Mutations in a minibinder against a copper chaperone

The target is a copper chaperone from Betaproteobacteria bacterium.

Target sequence: MKTLVVAIEGMHCDGCAGTIQGLLAVEDGIKASTVSFKEGRARVLYDPAVIGESRIVAAIEKAGYKVVSAA

Starting minibinder sequence: PSVDDAEDALFDIMARHVDRVDAARRRGEASRRALEGIAGDARREMEAVLADPEKRRLLEMSLSPGGTPDDLVESLIAQLKMHIEKVLAQ

Predicted structure:
């Protein structure tokens, strides 16, 4: 298991955080996530044998949110 | 200590217990009783993190209005239990 912290621009309310958590939850290989509207970031627990960082970032960006950094 | 350190502690617990669930499945030891015991262990470890007033305060600073560190732990445990149910359904 690995953890990715993604800084996200464009979250304007708690509803955005819920939307992002929901889209992450459907990705195979993601085991848990938390999304903080206040901090503008997501923390994602994932299996690197199943899903990579670029796929996680792409899923967030496809939903219309800008990823500022991921580590 | 930072907010990231407190969240890292919770995610480390989550990672270890997801690994325990997957290992139990691989060994053919994935009964409901065994896997729910793993979830219980994870909850107790996460509650111990929240027992540290400094870590609790740091998590409170990072959460949205109306959110609590206890809600965060409940969310992580619910996600672990969903993983357990997926394993049991196999």
């Amino acid at each position: 298991m690995k953890t990715l912290v993604v800084a996200i621009e464009g979250m304007h309310c708690d509803g955005c955080a819920g939307t992002i958590q929901g889209l992450l939850a459907v990705e195979d290989g993601i085991k848990a996530s938390t999304v903080s509207f206040k901090e503008g970031r997501a923390r994602v627990l994932y299996d690197p044998a199943v899903i990579g960082e670029s796929r996680i970032v792409a899923a967030i960006e496809k939903a219309g949110y800008k990823v500022v950094s991921a580590a | 200590p930072s907010v990231d350190d407190a969240e890292d502690a919770l995610f480390d617990i989550m990672a270890r217990h997801v690994d325990r669930v997957d290992a139990a499945r691989r060994r053919g030891e994935a009964s409901r009783r065994a896997l729910e015991g793993i979830a219980g262990d994870a909850r107790r470890e996460m509650e111990a993190v929240l027992a540290d007033p400094e870590k609790r305060r740091l998590l409170e600073m990072s959460l949205s209005p109306g959110g609590t560190p206890d809600d965060l732990v409940e969310s992580l445990i619910a996600q672990l239990k969903m993983h357990i149910e997926k394993v049991l359904a196999q």

Every structure and every effect on binding described here is computed, and none has been measured.

Round 1. The binder mutation Phe11Ile, in helix 1, reduces predicted binding relative to the starting design. The phenylalanine lies across the target's strands, against Ser33, Thr34, Arg43, Val44 and Leu45, whereas isoleucine only grazes Thr34 and Arg43. A shorter, branched side chain probably cannot cover the surface that the flat ring does. The starting sequence remains the working design.

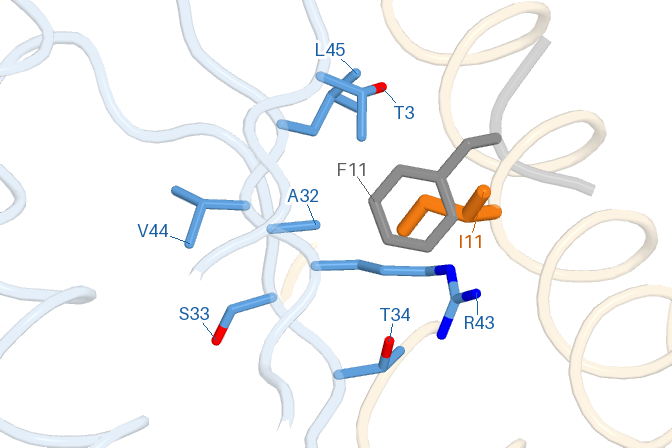
Phe11Ile near target residues including Thr34, Arg43 and Leu45, with the old side chain gray, the new one orange and the target's residues blue. The close-ups each come from a single predicted structure, whose polar contacts are dashed; the text follows the consensus of the predictions, so the two can differ.

Round 2. Met61Leu, in helix 3, leaves predicted binding essentially unchanged. Both residues hydrogen-bond to the target's Lys38 through their own backbone, which may explain why the side chain can be exchanged. The working design keeps methionine.

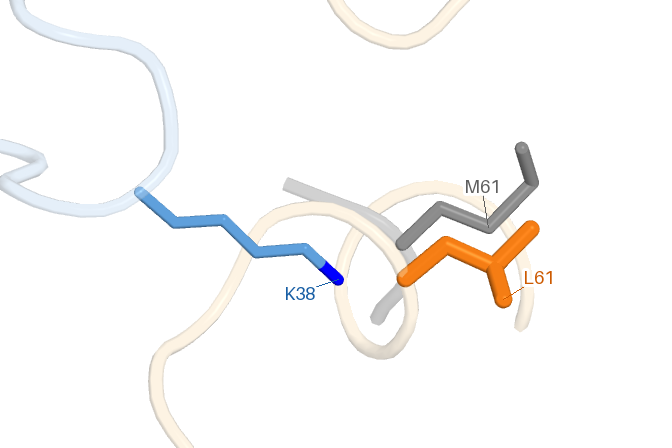
Met61Leu beside the target's Lys38.

Round 3. With Asp8Phe, in helix 1, predicted binding is reduced. The aspartate forms a salt bridge with the target's Arg43, which the phenylalanine hardly reaches, and binder Ser62 also loses its contact with target Glu39. The ring appears to give up a charge pair without supplying useful packing, and Asp8 stays.

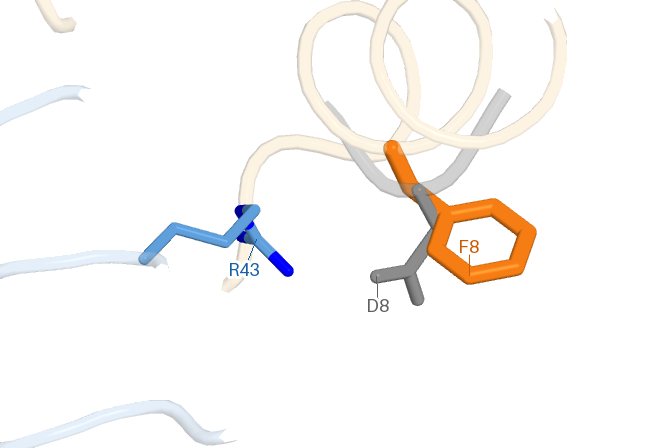
Asp8Phe and the target's Arg43.

Round 4. Predicted binding is about the same after Ser62Asn, in helix 3. Like serine, asparagine rests against the target's Glu39 and makes a backbone hydrogen bond to its Ser36. The larger polar group seems to fit without adding anything, and the mutation is not carried forward.

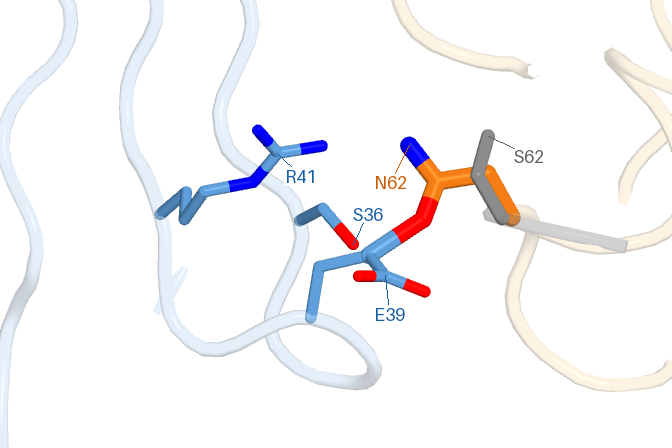
Ser62Asn with target residues Ser36, Glu39 and Arg41.

Round 5. Ala15Leu, in helix 1, greatly reduces predicted binding. The alanine's methyl group sits against the target's Met1 and Leu45. With leucine, the complex cannot be modelled with confidence, so no new contacts can be described. A plausible reading is that the helix lies too close to the target here to admit more bulk. Alanine is retained.

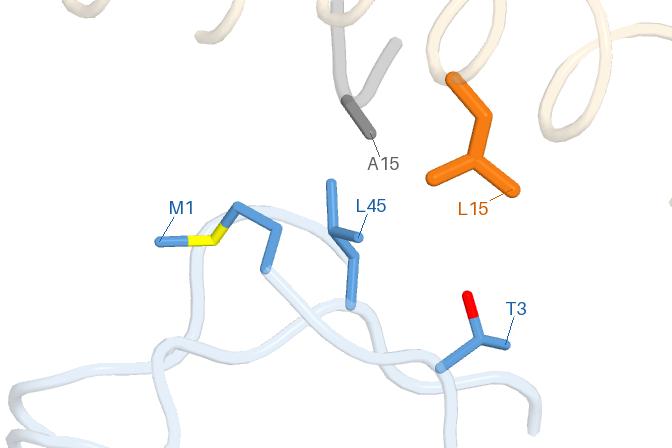
Ala15Leu with target residues Met1, Thr3 and Leu45.

Round 6. Leu72Met, in helix 4, has no appreciable effect on predicted binding. Leucine packs against the target's Thr34, while methionine only brushes it, suggesting that this contact contributes little. The working design stays as it is.

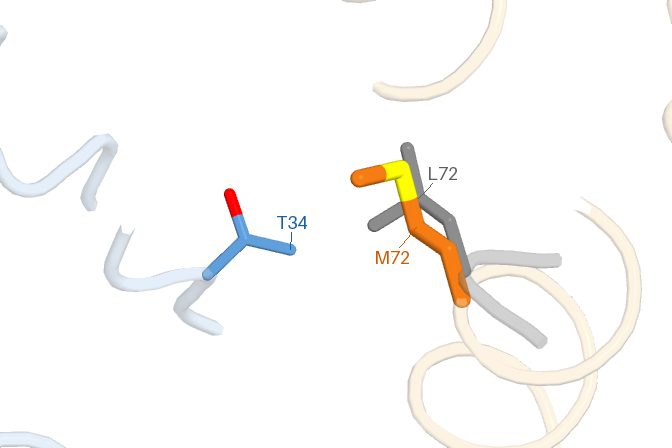
Leu72Met beside the target's Thr34.

Round 7. Predicted binding is reduced by Gln79Ser, in helix 4. Glutamine lies against the target's Ala32 and hydrogen-bonds to the backbone of its Ser33; the shorter serine bonds to the backbone of target Lys31 instead. Helix 1 gains some contacts, but binder Met14, Ala15 and Val18 each lose packing, and binder Lys86 approaches the like-charged Lys31. The glutamine, which is kept, probably helps set how the binder sits on the strand.

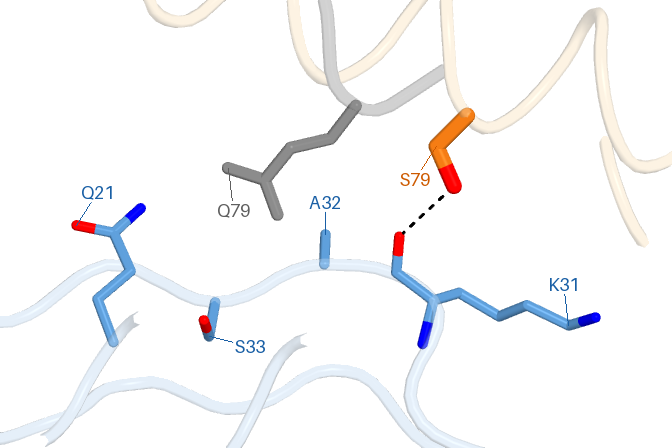
Gln79Ser with target residues Gln21, Lys31, Ala32 and Ser33.

Round 8. Ala15Ile reduces predicted binding. Isoleucine keeps the alanine's contact with the target's Leu45 but loses the one with Met1. Binder Phe11 and Val18 find new packing, while binder Met14 leaves Leu45, and Ser62 and Leu72 lose contacts farther away. The added bulk seems to displace the binder, and the mutation is dropped.

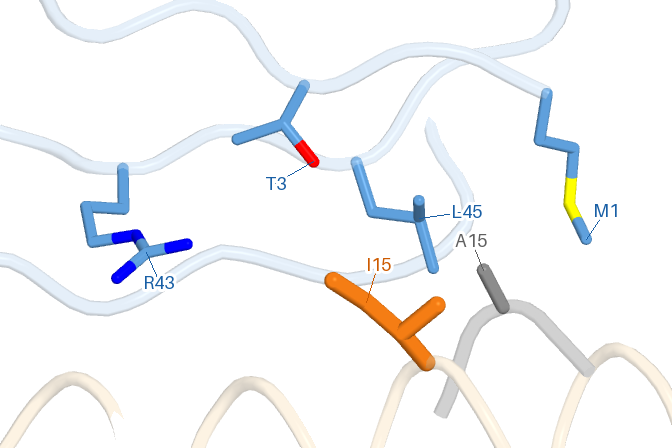
Ala15Ile with target residues Met1, Thr3, Arg43 and Leu45.

Round 9. Under Ala15Val, predicted binding is also reduced. Valine likewise touches the target's Leu45 without reaching Met1. Binder Met14 again leaves Leu45, binder Glu7 loses its salt bridge to target Arg41, and binder Asp4 nears the like-charged target Glu39. Taken with leucine and isoleucine, this suggests that even a modest enlargement crowds the site. Ala15 remains.

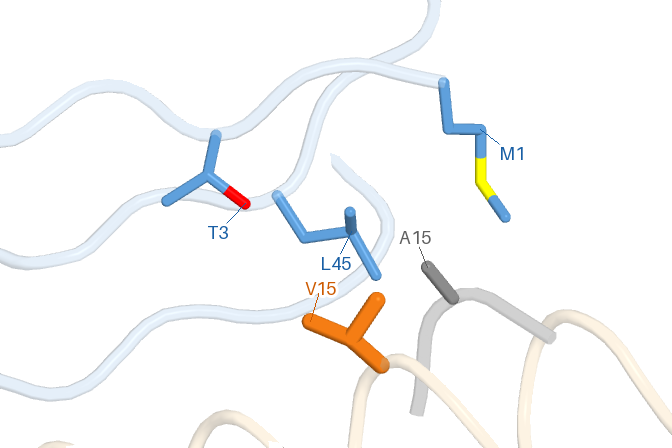
Ala15Val with target residues Met1, Thr3 and Leu45.

Round 10. Leu76Lys, in helix 4, brings a reduction in predicted binding. Lysine still packs on the target's Thr34, as leucine does, but it places a charge that may be poorly hydrated there. Among the shifts elsewhere, binder Glu7 parts from target Arg41 and binder Met14 from target Leu45. The working design keeps leucine.

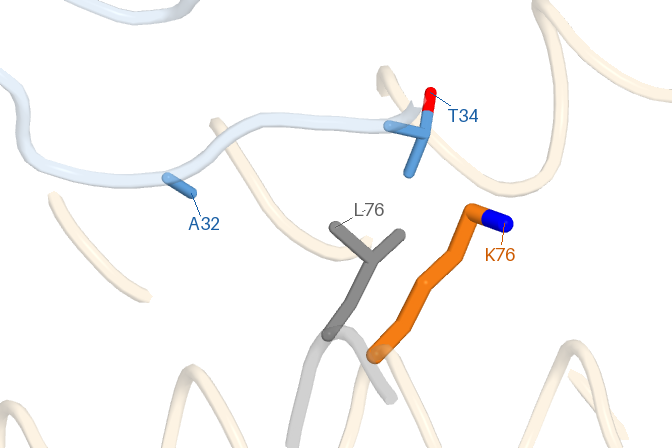
Leu76Lys with the target's Ala32 and Thr34.

Round 11. Gln79Glu reduces predicted binding. The packing on the target's Ala32 and the hydrogen bond to its Ser33 backbone give way to a faint contact with Lys31, and binder Val18, Ser62 and Leu76 also lose packing. Glutamate matches glutamine in size but lacks its hydrogen-bond donor, so this round and round 7 together suggest a need for both reach and an amide. Gln79 stays.

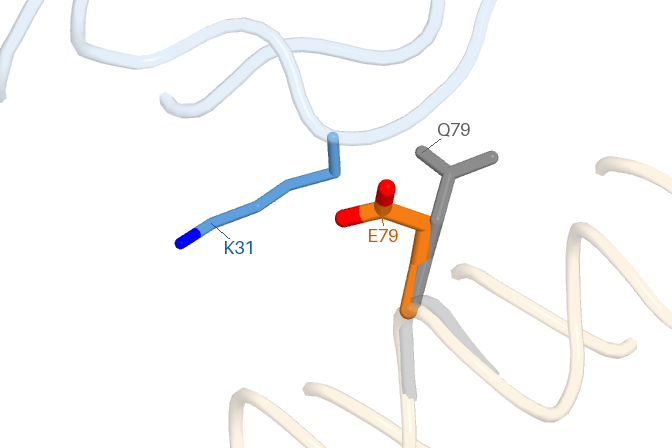
Gln79Glu near the target's Lys31, with the old binder laid onto the new pose.

Round 12. With Leu72Ile, predicted binding is improved. Isoleucine makes only glancing contact with the target's Thr34, where leucine packs against it. Methionine loosens the same contact in round 6 without benefit, so the contacts do not explain the gain. The Ile72 variant becomes the working design.

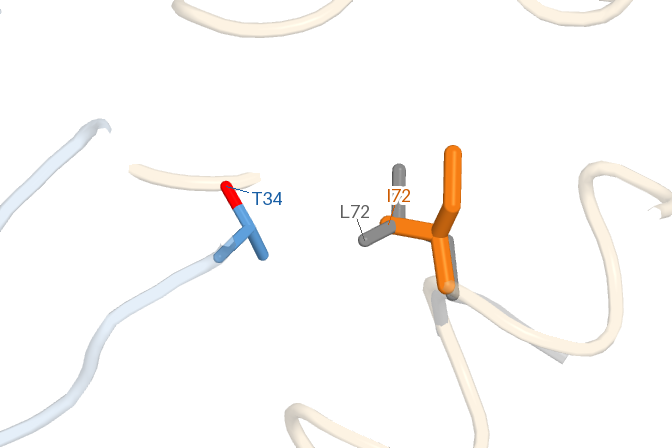
Leu72Ile beside the target's Thr34.

Round 13. Asp12Ala, in helix 1, leaves predicted binding practically unchanged from the new working design. Neither residue has a lasting contact with the target, so the charge removed probably has little part in recognition. The mutation is not adopted.

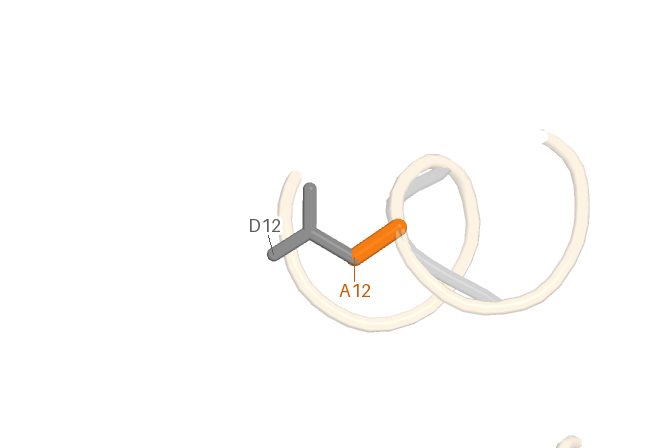
Asp12Ala, with no target residue close enough to be drawn.

Round 14. Glu7Tyr, in helix 1, greatly improves predicted binding. The glutamate forms salt bridges with the target's Arg41 and Arg43 and packs on Arg43; tyrosine gives up the bridges and lies against both Arg43 and Thr34. Binder Phe11 extends its packing to target Thr3, while binder Asp8 loses its bridge to Arg43. Exposed charge pairs compete with water, and an aromatic ring covering arginine and threonine side chains is plausibly worth more here. Tyr7 joins Ile72 in the working design.

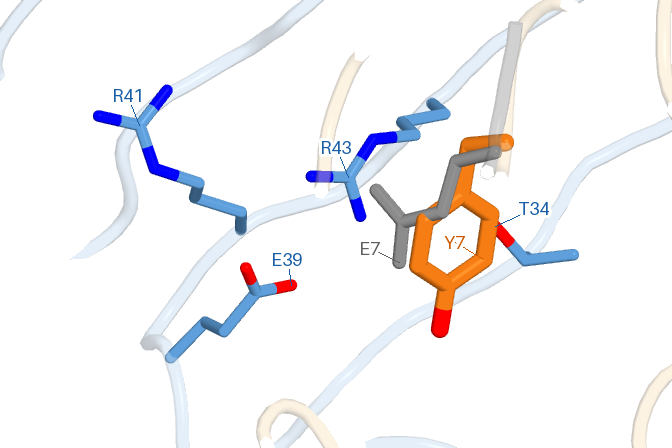
Glu7Tyr with target residues Thr34, Glu39, Arg41 and Arg43.

Round 15. Predicted binding is much the same with Asp19Asn, in helix 1. Acid and amide alike only skim the target's Met1, so the charge seems unimportant at this edge of the interface. Asp19 is retained.

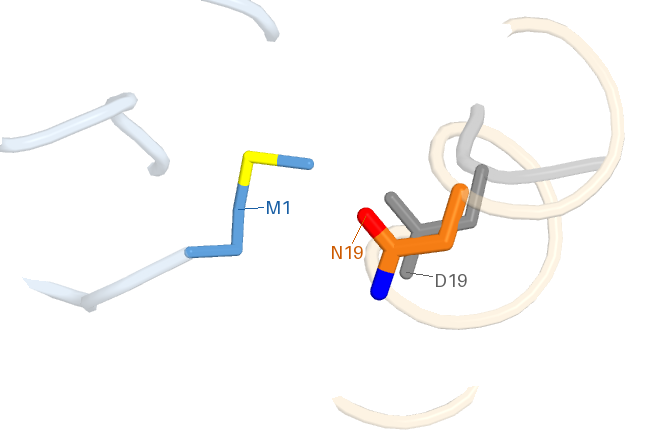
Asp19Asn near the target's Met1.

Round 16. Ser64Asp, in the loop after helix 3, reduces predicted binding. Serine hydrogen-bonds to the target's Asp14. Aspartate loses that bond, instead lying against target Phe37 and bonding to the backbone of Lys38, and binder Tyr7 slips off target Thr34. A carboxylate cannot normally donate to Asp14 and would repel it, which is a likely cause. The serine stays.

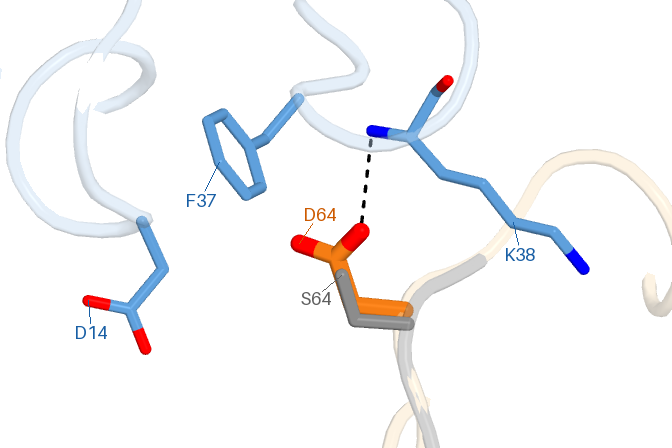
Ser64Asp with target residues Asp14, Phe37 and Lys38.

Round 17. After Ser62Pro, predicted binding is reduced. Proline preserves both the backbone hydrogen bond to the target's Ser36 and the packing on its Glu39, so the local contacts offer no explanation. Binder Asp4 does move near the like-charged Glu39, and proline, unlike the tolerated asparagine, may strain the end of helix 3. The mutation is discarded.

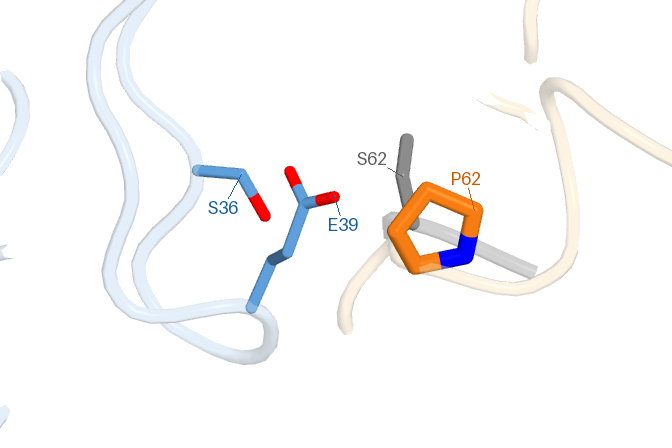
Ser62Pro with the target's Ser36 and Glu39.

Round 18. Ser75Asn, in helix 4, leaves predicted binding essentially unchanged. Either side chain hydrogen-bonds to the target's Gln21, so the two appear interchangeable in this role. The working design keeps serine.

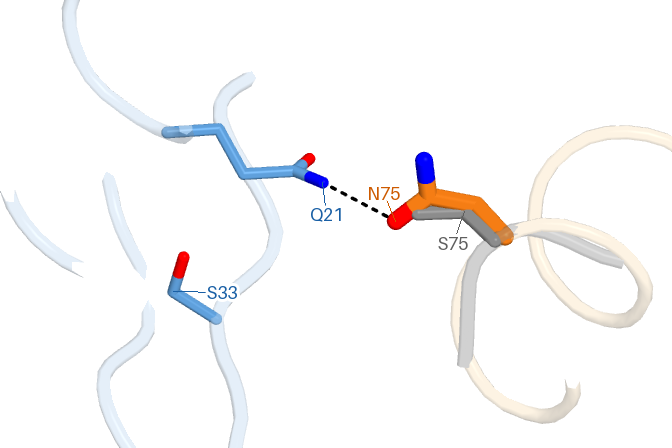
Ser75Asn with the target's Gln21 and Ser33.

The best design overall is Glu7Tyr/Leu72Ile. Its predicted binding is greatly improved over the start, and its interface is modelled with confidence.

Final minibinder sequence: PSVDDAYDALFDIMARHVDRVDAARRRGEASRRALEGIAGDARREMEAVLADPEKRRLLEMSLSPGGTPDDIVESLIAQLKMHIEKVLAQ

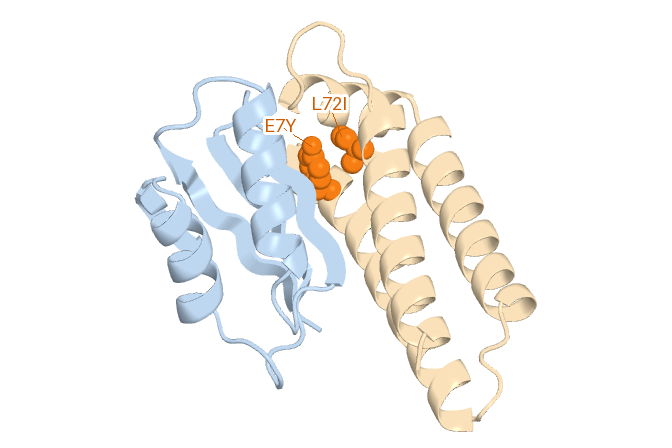
The final complex, with the target pale blue, the binder pale orange and the side chains of Glu7Tyr/Leu72Ile as orange spheres.

The predictions favor a binder that covers the target's strands around Thr34, Arg43 and Leu45 with aromatic rings, using tyrosine at binder position 7 and phenylalanine at 11. Binder Met14 and Val18 extend this packing, and position 15 is best left as alanine against target Leu45. Charge pairing has a mixed role: binder Asp4 still bridges to target Arg43 and Asp8 is preferred to phenylalanine, but the bridges of Glu7 are worth trading for a ring.

On helix 4, the models prefer leucine at 76 against target Thr34, glutamine at 79 to reach the target's Ser33 backbone, and, for reasons that remain unclear, isoleucine at 72. Serine or asparagine at 75 serves target Gln21. Binder positions 61 and 62 hold the target's Lys38 and Ser36 through backbone bonds and accept conservative changes, while serine at 64 supplies a donor for target Asp14. The predictions weigh against added bulk at binder position 15, loss of the ring at 11, lysine at 76, serine or glutamate at 79, aspartate at 64 and proline at 62.